The site on CcmA, a cell shape determination protein from Thermohalobacteraceae, poses a mixed chemical problem. Its strands carry oily isoleucine and phenylalanine side chains, while the adjoining loops hold acidic and basic groups. A binder has to cover the former without stranding the latter away from water. All structures and binding effects described here are predictions from modelled interfaces, not measurements.

Target sequence, possibly one domain of the protein: MSKSKSLMVLEKNALFQGTLNASGDIKINGIFKGDIYSANNVYISSTGKIIGNVEADNIIINGEVNGNIKAKTKIHLTENSILTGDIITKKFIIDRGAFFNGKCKRIN

Starting nanobody (VHH): EVQLVESGGGLVQTGDSLRLSCAASGSTISLYTNAWFRQAPGKQRELVARVKPDGSTKYADFAKVRFTISRDTAKQTVYLQMSSLRPEDTAVYYCAVNEYSRNYWGQGTQVTVSS

Predicted starting complex, target first:
């Protein structure tokens, strides 16, 4: 039986502290303190805040991240994003309105 | 070329108020997103407050009640009004602007709050 990709959602105004490791997508609308690992995509919404590191295939940020980010394919900072920390990724896209403070290292 | 110069920092006591100014040249501040960040020794730079062209704002939790970001478009100046200052507010405060895909930063102004 093949399993559809899972989606874990941290709700707006929720707080979680710890390490999250998932095979599927993760969406953060609340506050996450710690490290996030996904084999697929991570989305941080405009109400979301991460204090810690994020590693995934694609990372799309429209909220606040304080920590280091590694994406195998792409990091996309959309208009409400605020990222403080270093990034490692193949492709980095920063939209109008986003703030990034850190160093970007490209990978193959 | 966008240049941002912060001023108004200094040594103050707990409970004091202080207004930081950011003079912008080469930018029309009403057209872009402006922000204040701060960096304490040994810590990463963190958002204090942000204002978008439409006037909407976002504040860090520590700033929501005590700090106000504002702009004077005639003077091309962005302000941070800080009140009820605490020792943990001690940091270098940076003005920033996002213009399309580029972020511009000032050199910072030191705020030191003694107990």
């Amino acid at each position: 039986m093949s399993k559809s990709k899972s989606l874990m959602v941290l709700e707006k105004n929720a707080l979680f502290q710890g390490t999250l490791n998932a095979s599927g997508d993760i969406k953060i609308n609340g506050i996450f303190k710690g490290d996030i690992y996904s084999a697929n995509n991570v989305y941080i919404s405009s109400t979301g805040k991460i204090i810690g590191n994020v590693e995934a295939d694609n990372i799309i940020i429209n909220g606040e991240v304080n920590g280091n980010i590694k994406a195998k394919t792409k990091i996309h900072l959309t208009e409400n994003s605020i990222l403080t920390g270093d990034i490692i990724t193949k492709k980095f896209i920063i939209d109008r309105g986003a703030f990034f403070n850190g160093k970007c290292k490209r990978i193959n | 070329e966008v240049q941002l110069v912060e001023s108004g920092g200094g040594l103050v006591q707990t409970g004091d108020s202080l207004r930081l100014s950011c003079a912008a040249s080469g930018s029309t501040i009403s057209l872009y997103t402006n922000a204040w960040f701060r960096q304490a020794p040994g810590k990463q730079r963190e958002l204090v407050a942000r204002v978008k062209p439409d006037g909407s704002t976002k504040y860090a939790d520590f700033a929501k009640v005590r700090f106000t970001i504002s702009r004077d478009t005639a003077k091309q100046t962005v302000y941070l009004q800080m009140s009820s200052l605490r020792p943990e507010d001690t940091a270098v405060y940076y003005c920033a602007v996002n213009e399309y895909s580029r972020n511009y930063w000032g050199q910072g102004t030191q705020v030191t709050v003694s107990s």

Numbering runs sequentially along each chain, not by an antibody scheme. Mutations are always in the binder, and each variant is made from the parent sequence, meaning the best design so far.

At the outset, binder Thr33, Ala35, Phe37 and Ala96 gather around target Phe99. Binder Lys52 pairs with target Glu79, and CDR3 lies along the target from Arg96 to Phe100.

## Variant 1: position 32

The p.Tyr32Ala variant is set against the starting sequence, and its predicted binding is superior. Neither side chain at this CDR1 position keeps steady contact with the target. The gains are in CDR3: binder Asn98 hydrogen-bonds to the backbone of target Asp95 and rests against target Arg96, whose backbone now bonds to binder Ser101. Removing the ring may let the neighboring loop settle. The mutation is carried forward.

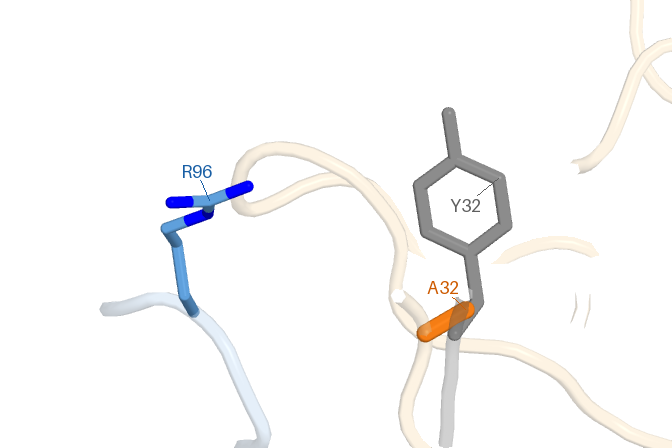
Close-up of p.Tyr32Ala with target Arg96, showing the old side chain in gray, the new one in orange and target residues in blue. The close-ups each come from a single predicted structure, whose polar contacts are dashed; the discussion ignores those that don't recur across predictions.

## Variant 2: positions 58, 100 and 101

Taken together, p.Lys58Asn, p.Tyr100Trp and p.Ser101Asp appear to strongly disfavor predicted binding. The model finds no reliable arrangement for the complex. In the parent, CDR2 Lys58 forms a salt bridge with target Glu64, while CDR3 Tyr100 and Ser101 engage target Arg96. Asparagine cannot supply the lysine's charge, and Asp101 could be repelled by nearby target Asp95, but no single mutation can be blamed. None is kept.

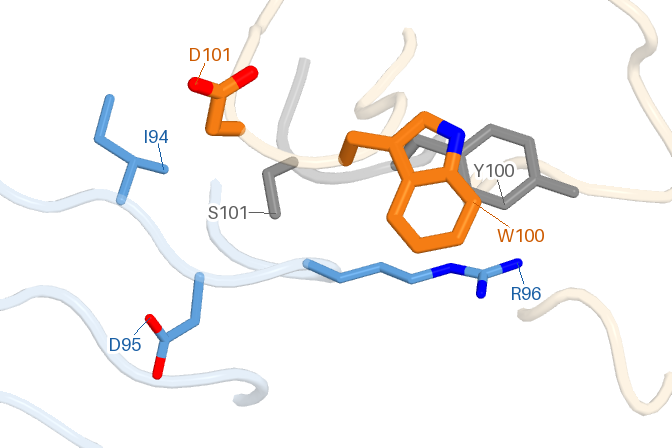
The p.Ser101Asp and p.Tyr100Trp mutations with target Ile94, Asp95 and Arg96.

## Variant 3: position 103

For the p.Asn103Met variant, the predicted strength of binding shrinks. In CDR3, Asn103 hydrogen-bonds to the backbone of target Ala98 and Phe100 while lying against target Phe99. Methionine touches both phenylalanines but loses the bonds. Added nonpolar contact seems a poor exchange for pairing with backbone here, and Asn103 stays.

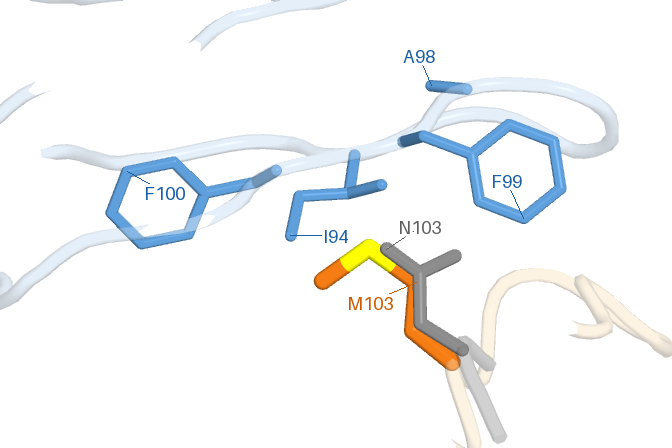
Close-up of p.Asn103Met beside target Ala98, Phe99 and Phe100.

## Variant 4: positions 35 and 100

Relative to the parent sequence, p.Ala35Val with p.Tyr100Met is predicted to weaken the association. CDR1 position 35 still meets target Phe99, and CDR3 position 100 still meets target Arg96. Elsewhere, binder Arg50 gains a bond to the backbone of target Asn80, but binder Arg45 loses its backbone bond to target Thr84, and binder Asn98 releases target Asp95 and Arg96. Valine's extra bulk might shift the binder, though methionine could also be responsible. Both are dropped.

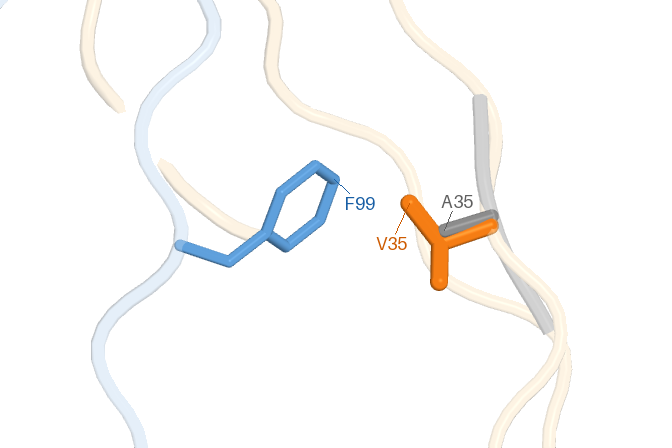
The p.Ala35Val mutation next to target Phe99.

## Variant 5: position 34

With p.Asn34Phe, the binder is expected to bind more strongly than its parent. This CDR1 residue only grazes target Phe99, before and after. However, binder Arg50 now leans on that ring and bonds to the backbone of target Asn80, and binder Ser101 reaches the backbone of target Ile94. The benefit is probably indirect, perhaps through firmer packing within the nanobody. Phe34 joins the parent sequence.

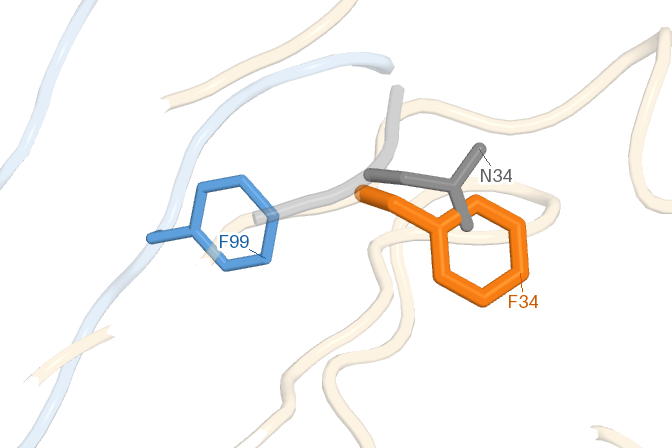
Close-up of p.Asn34Phe with target Phe99.

## Variant 6: position 101

The p.Ser101Asn variant probably binds about as strongly as its parent, according to the model. Serine in CDR3 hydrogen-bonds to the backbone of target Ile94 and Arg96, whereas asparagine simply rests against target Asp95 and Arg96. Binder Asn98 also loses its packing against target Ala98. The new contact may offset these losses, but with no advantage the parent is unchanged.

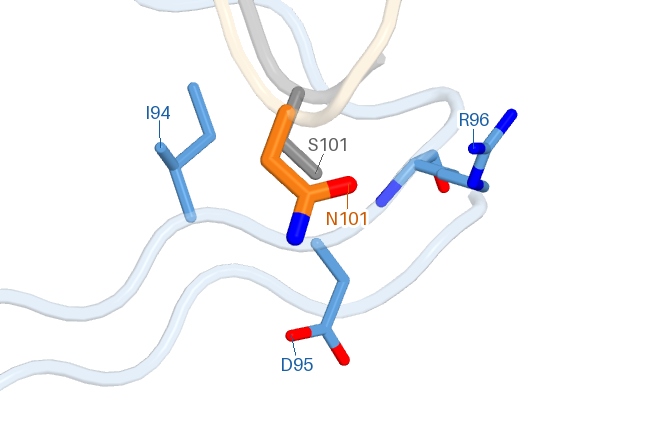
The p.Ser101Asn mutation with target Ile94, Asp95 and Arg96.

## Variant 7: positions 58, 98 and 103

The variant combining p.Lys58Gln, p.Asn98Leu and p.Asn103Met is compared with the parent, and its predicted binding is far inferior. No dependable pose emerges. The parent's CDR3 asparagines bond to target backbone at Asp95, Gly97, Ala98 and Phe100, which leucine and methionine side chains cannot do. Losing that network is a plausible cause, although CDR2 Lys58, which lay against target Ile82, changes too. The set is discarded.

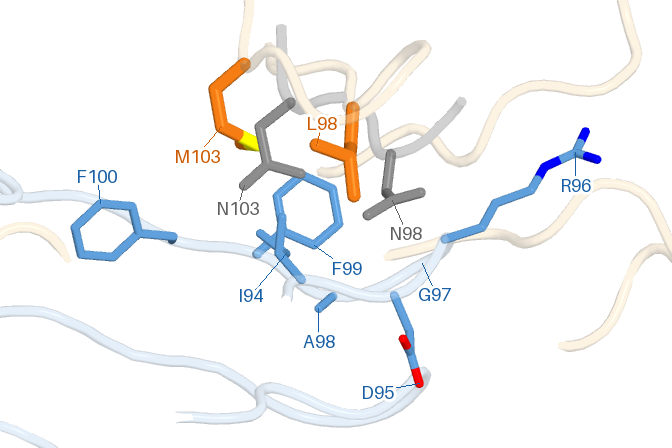
Close-up of p.Asn98Leu and p.Asn103Met along target Ile94 to Phe100.

## Variant 8: position 98

On its own, p.Asn98Thr appears to disfavor binding in the model. The shorter threonine keeps the bond to the backbone of target Ala98 and still touches target Arg96, but gives up the bonds to target Asp95 and Gly97. Binder Ser101 loses its bonds as well. A new salt bridge from binder Glu99 to target Arg96 apparently does not compensate in this background, so Asn98 remains.

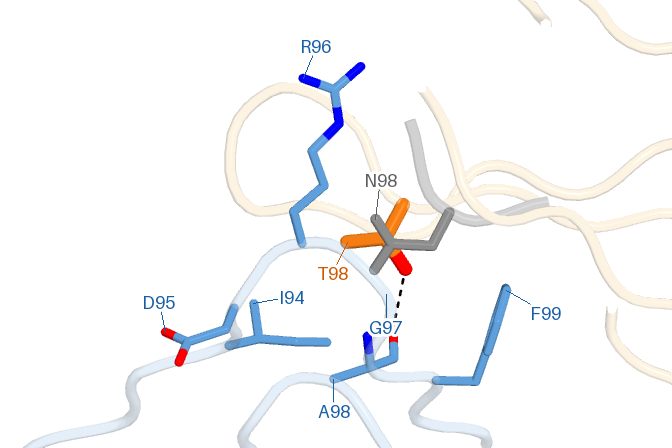
The p.Asn98Thr mutation beside target Ile94 to Phe99.

## Variant 9: positions 33 and 101

For p.Thr33Asn with p.Ser101Leu, the predicted strength of binding falls sharply. The binder cannot be placed with confidence. CDR1 Thr33 had fitted against target Gly97 and Phe99, and CDR3 Ser101 had bonded to target backbone. The pair puts a more polar group beside an aromatic ring and an oily one beside peptide groups. Either could be costly, and neither is retained.

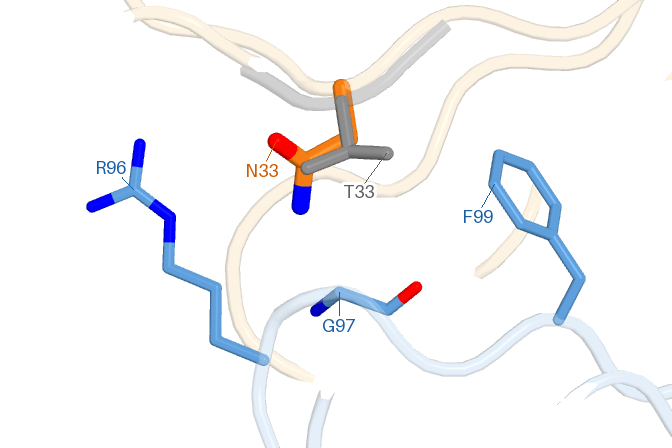
Close-up of p.Thr33Asn with target Arg96, Gly97 and Phe99.

## Variant 10: position 101

Relative to the parent sequence, p.Ser101Thr weakens the modelled association. Threonine retains a hydroxyl, yet it merely brushes target Ile94, and serine's bonds to the backbone of target Ile94 and Arg96 vanish. Binder Thr33 leaves target Gly97, and binder Asn98 leaves target Asp95 and Arg96. Branching close to the main chain may distort CDR3 here. Serine stays.

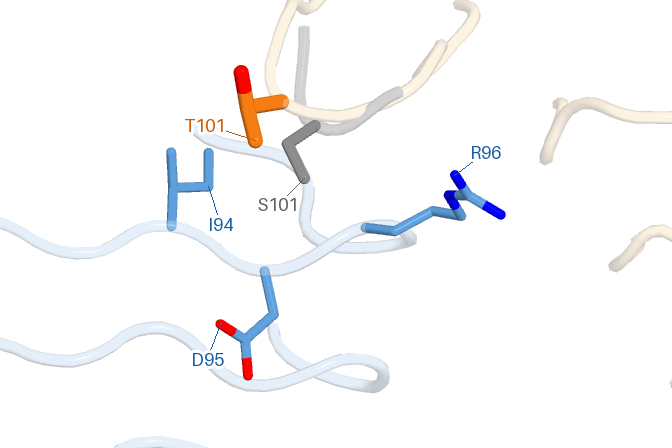
The p.Ser101Thr mutation near target Ile94, Asp95 and Arg96.

## Variant 11: positions 100 and 103

Carrying p.Tyr100Glu and p.Asn103Thr, this binder is predicted to bind more weakly than its parent. Glutamate might have paired with target Arg96, but it makes no lasting contact where tyrosine did. Thr103 keeps its hold on target Phe99 and the backbone of Phe100, without the bond to target Ala98. Binder Thr33, Asn98 and Ser101 also lose contacts along target Asp95 to Gly97, suggesting a looser fit on that loop. The pair is rejected.

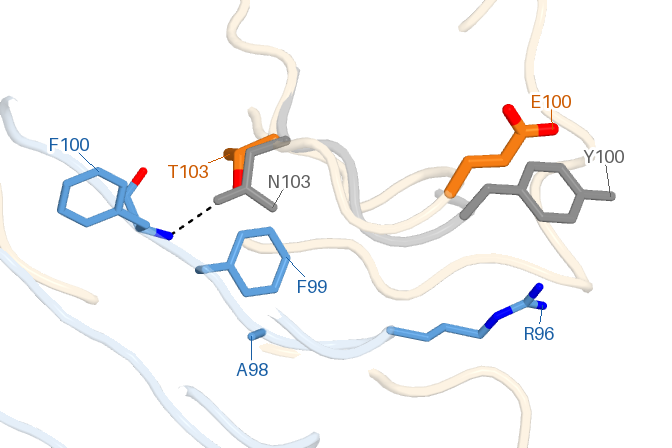
Close-up of p.Asn103Thr and p.Tyr100Glu with target Arg96, Ala98, Phe99 and Phe100.

## Variant 12: positions 34 and 50

The variant with p.Phe34Tyr and p.Arg50His probably binds much less strongly, by prediction. In CDR2, the long arginine had reached target Phe99 and the backbone of Asn80, whereas histidine scarcely meets Asn80. Binder Lys52 loses its bond to that residue, and binder Lys58 leaves target Ile82. Tyr34 has no steady target contact. The losses cluster in CDR2, but the added CDR1 hydroxyl may contribute. Neither mutation is kept.

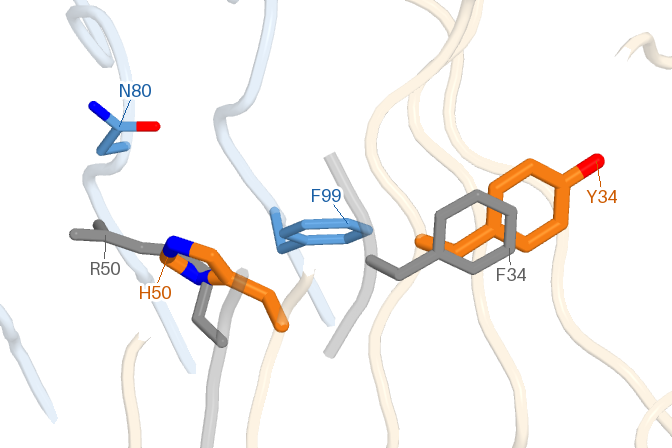
The p.Arg50His and p.Phe34Tyr mutations with target Asn80 and Phe99.

## Variant 13: position 103

The p.Asn103Thr variant is set against the parent, and its computed binding is far inferior. As in variant 11, threonine bonds to the backbone of target Phe100 but not Ala98, and binder Thr33, Asn98 and Ser101 lose their respective contacts with target Gly97, Asp95 and Arg96. These contacts do not explain why the penalty is larger without Glu100. The parent stands.

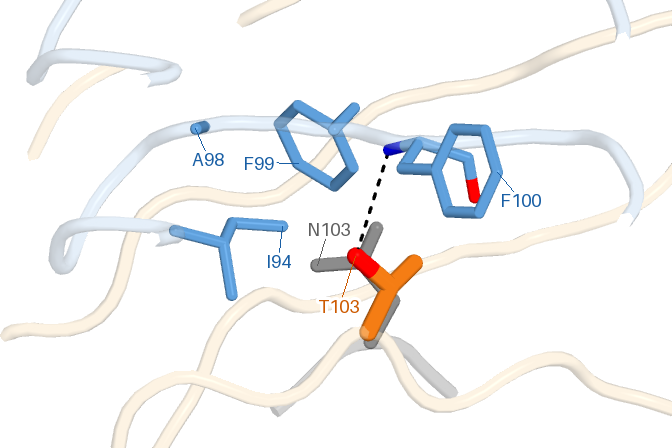
Close-up of p.Asn103Thr with target Ile94, Ala98, Phe99 and Phe100.

## Variant 14: positions 98 and 103

Taken together, p.Asn98Thr and p.Asn103Thr appear to favor predicted binding, although each was unfavorable alone. Thr98 bonds to the backbone of target Ala98 and now lies against target Ile94. Thr103 bonds to the backbone of target Phe100 and sits on Phe99, and binder Glu99 forms a salt bridge with target Arg96.

Binder Arg50 and Lys58 lose packing contacts, and binder Ser101 loses its bond to target Ile94, so the gain is not a matter of more contacts. The threonines, each offering a hydroxyl and a methyl, may allow a CDR3 fit that a mixed asparagine and threonine pair cannot. Both are carried forward.

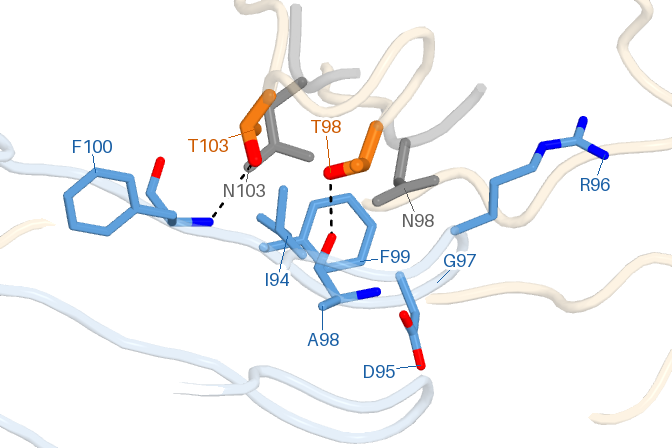
The p.Asn98Thr and p.Asn103Thr mutations along target Ile94 to Phe100.

## Variant 15: positions 34, 100 and 101

For the variant with p.Phe34Leu, p.Tyr100Asn and p.Ser101Asn, the predicted strength of binding grows. Position 34 stays marginal to the interface, and position 100 has no steady contact before or after. Where serine hardly reached target Ile94, binder Asn101 packs against it and bonds to the backbone of target Phe92 and Ile94. Binder Thr98 adds contact with target Arg96, and binder Trp105 bonds to the backbone of target Phe100.

An amide suits a strand's backbone because it both donates and accepts hydrogen bonds. Still, p.Ser101Asn was neutral in an earlier parent and is not isolated here, so credit belongs to the set. All three are adopted.

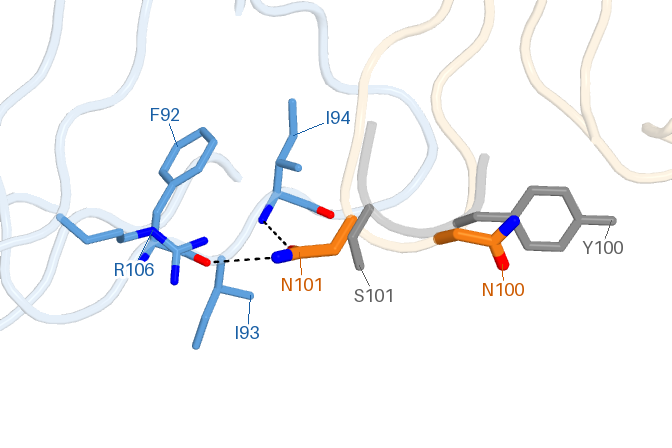
Close-up of p.Ser101Asn and p.Tyr100Asn with target Phe92, Ile93, Ile94 and Arg106.

## Variant 16: position 33

Relative to the parent sequence, p.Thr33Lys greatly weakens the predicted association. No credible pose remains. CDR1 threonine had nestled against target Gly97 and Phe99, and a long, charged lysine probably cannot fit there or stay hydrated. Thr33 is retained.

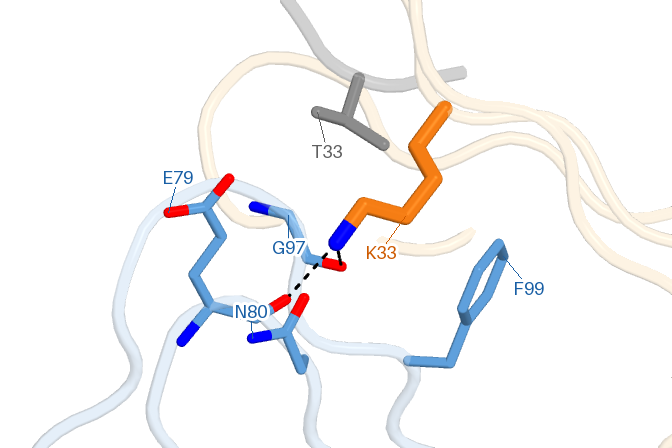
The p.Thr33Lys mutation with target Glu79, Asn80, Gly97 and Phe99.

## The resulting design

Variant 15 is the best overall, with a confidently modelled interface and far better predicted binding than the start. It carries p.Tyr32Ala, p.Asn34Leu, p.Asn98Thr, p.Tyr100Asn, p.Ser101Asn and p.Asn103Thr.

Final sequence: EVQLVESGGGLVQTGDSLRLSCAASGSTISLATLAWFRQAPGKQRELVARVKPDGSTKYADFAKVRFTISRDTAKQTVYLQMSSLRPEDTAVYYCAVTENNRTYWGQGTQVTVSS

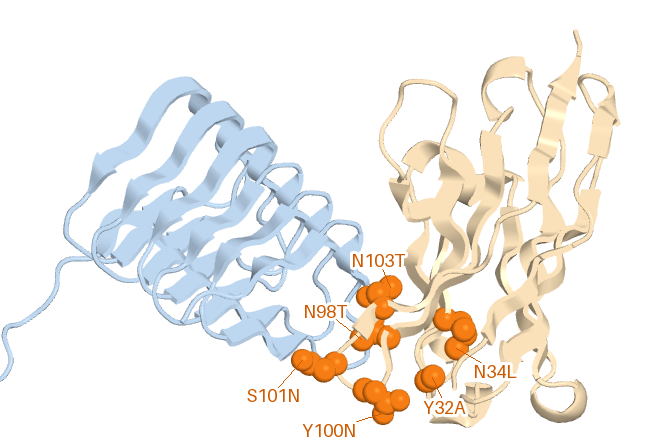
The final complex, with the target in pale blue, the binder in pale orange and side chains that differ from the start as orange spheres.

## What this target wants

The predictions favor compact side chains around target Phe99, namely binder Thr33, Ala35 and Ala96, with binder Phe37 and Leu47 covering target Ile82. Along target Phe92 to Phe100, they favor short polar residues that bond to backbone: binder Thr98 and Thr103 as a pair, with Asn101. Salt bridges from binder Lys52 to target Glu79 and binder Glu99 to target Arg96 complete the model, though neither binder residue was varied. Away from direct contact, the favored designs have alanine at binder position 32 and a nonpolar residue at 34.

The predictions argue against lysine at binder position 33, against oily replacements for CDR3's backbone-bonding residues, and against threonine at 101 in the background tried. Positions 98 and 103 are best judged together, since either threonine alone lowers predicted binding.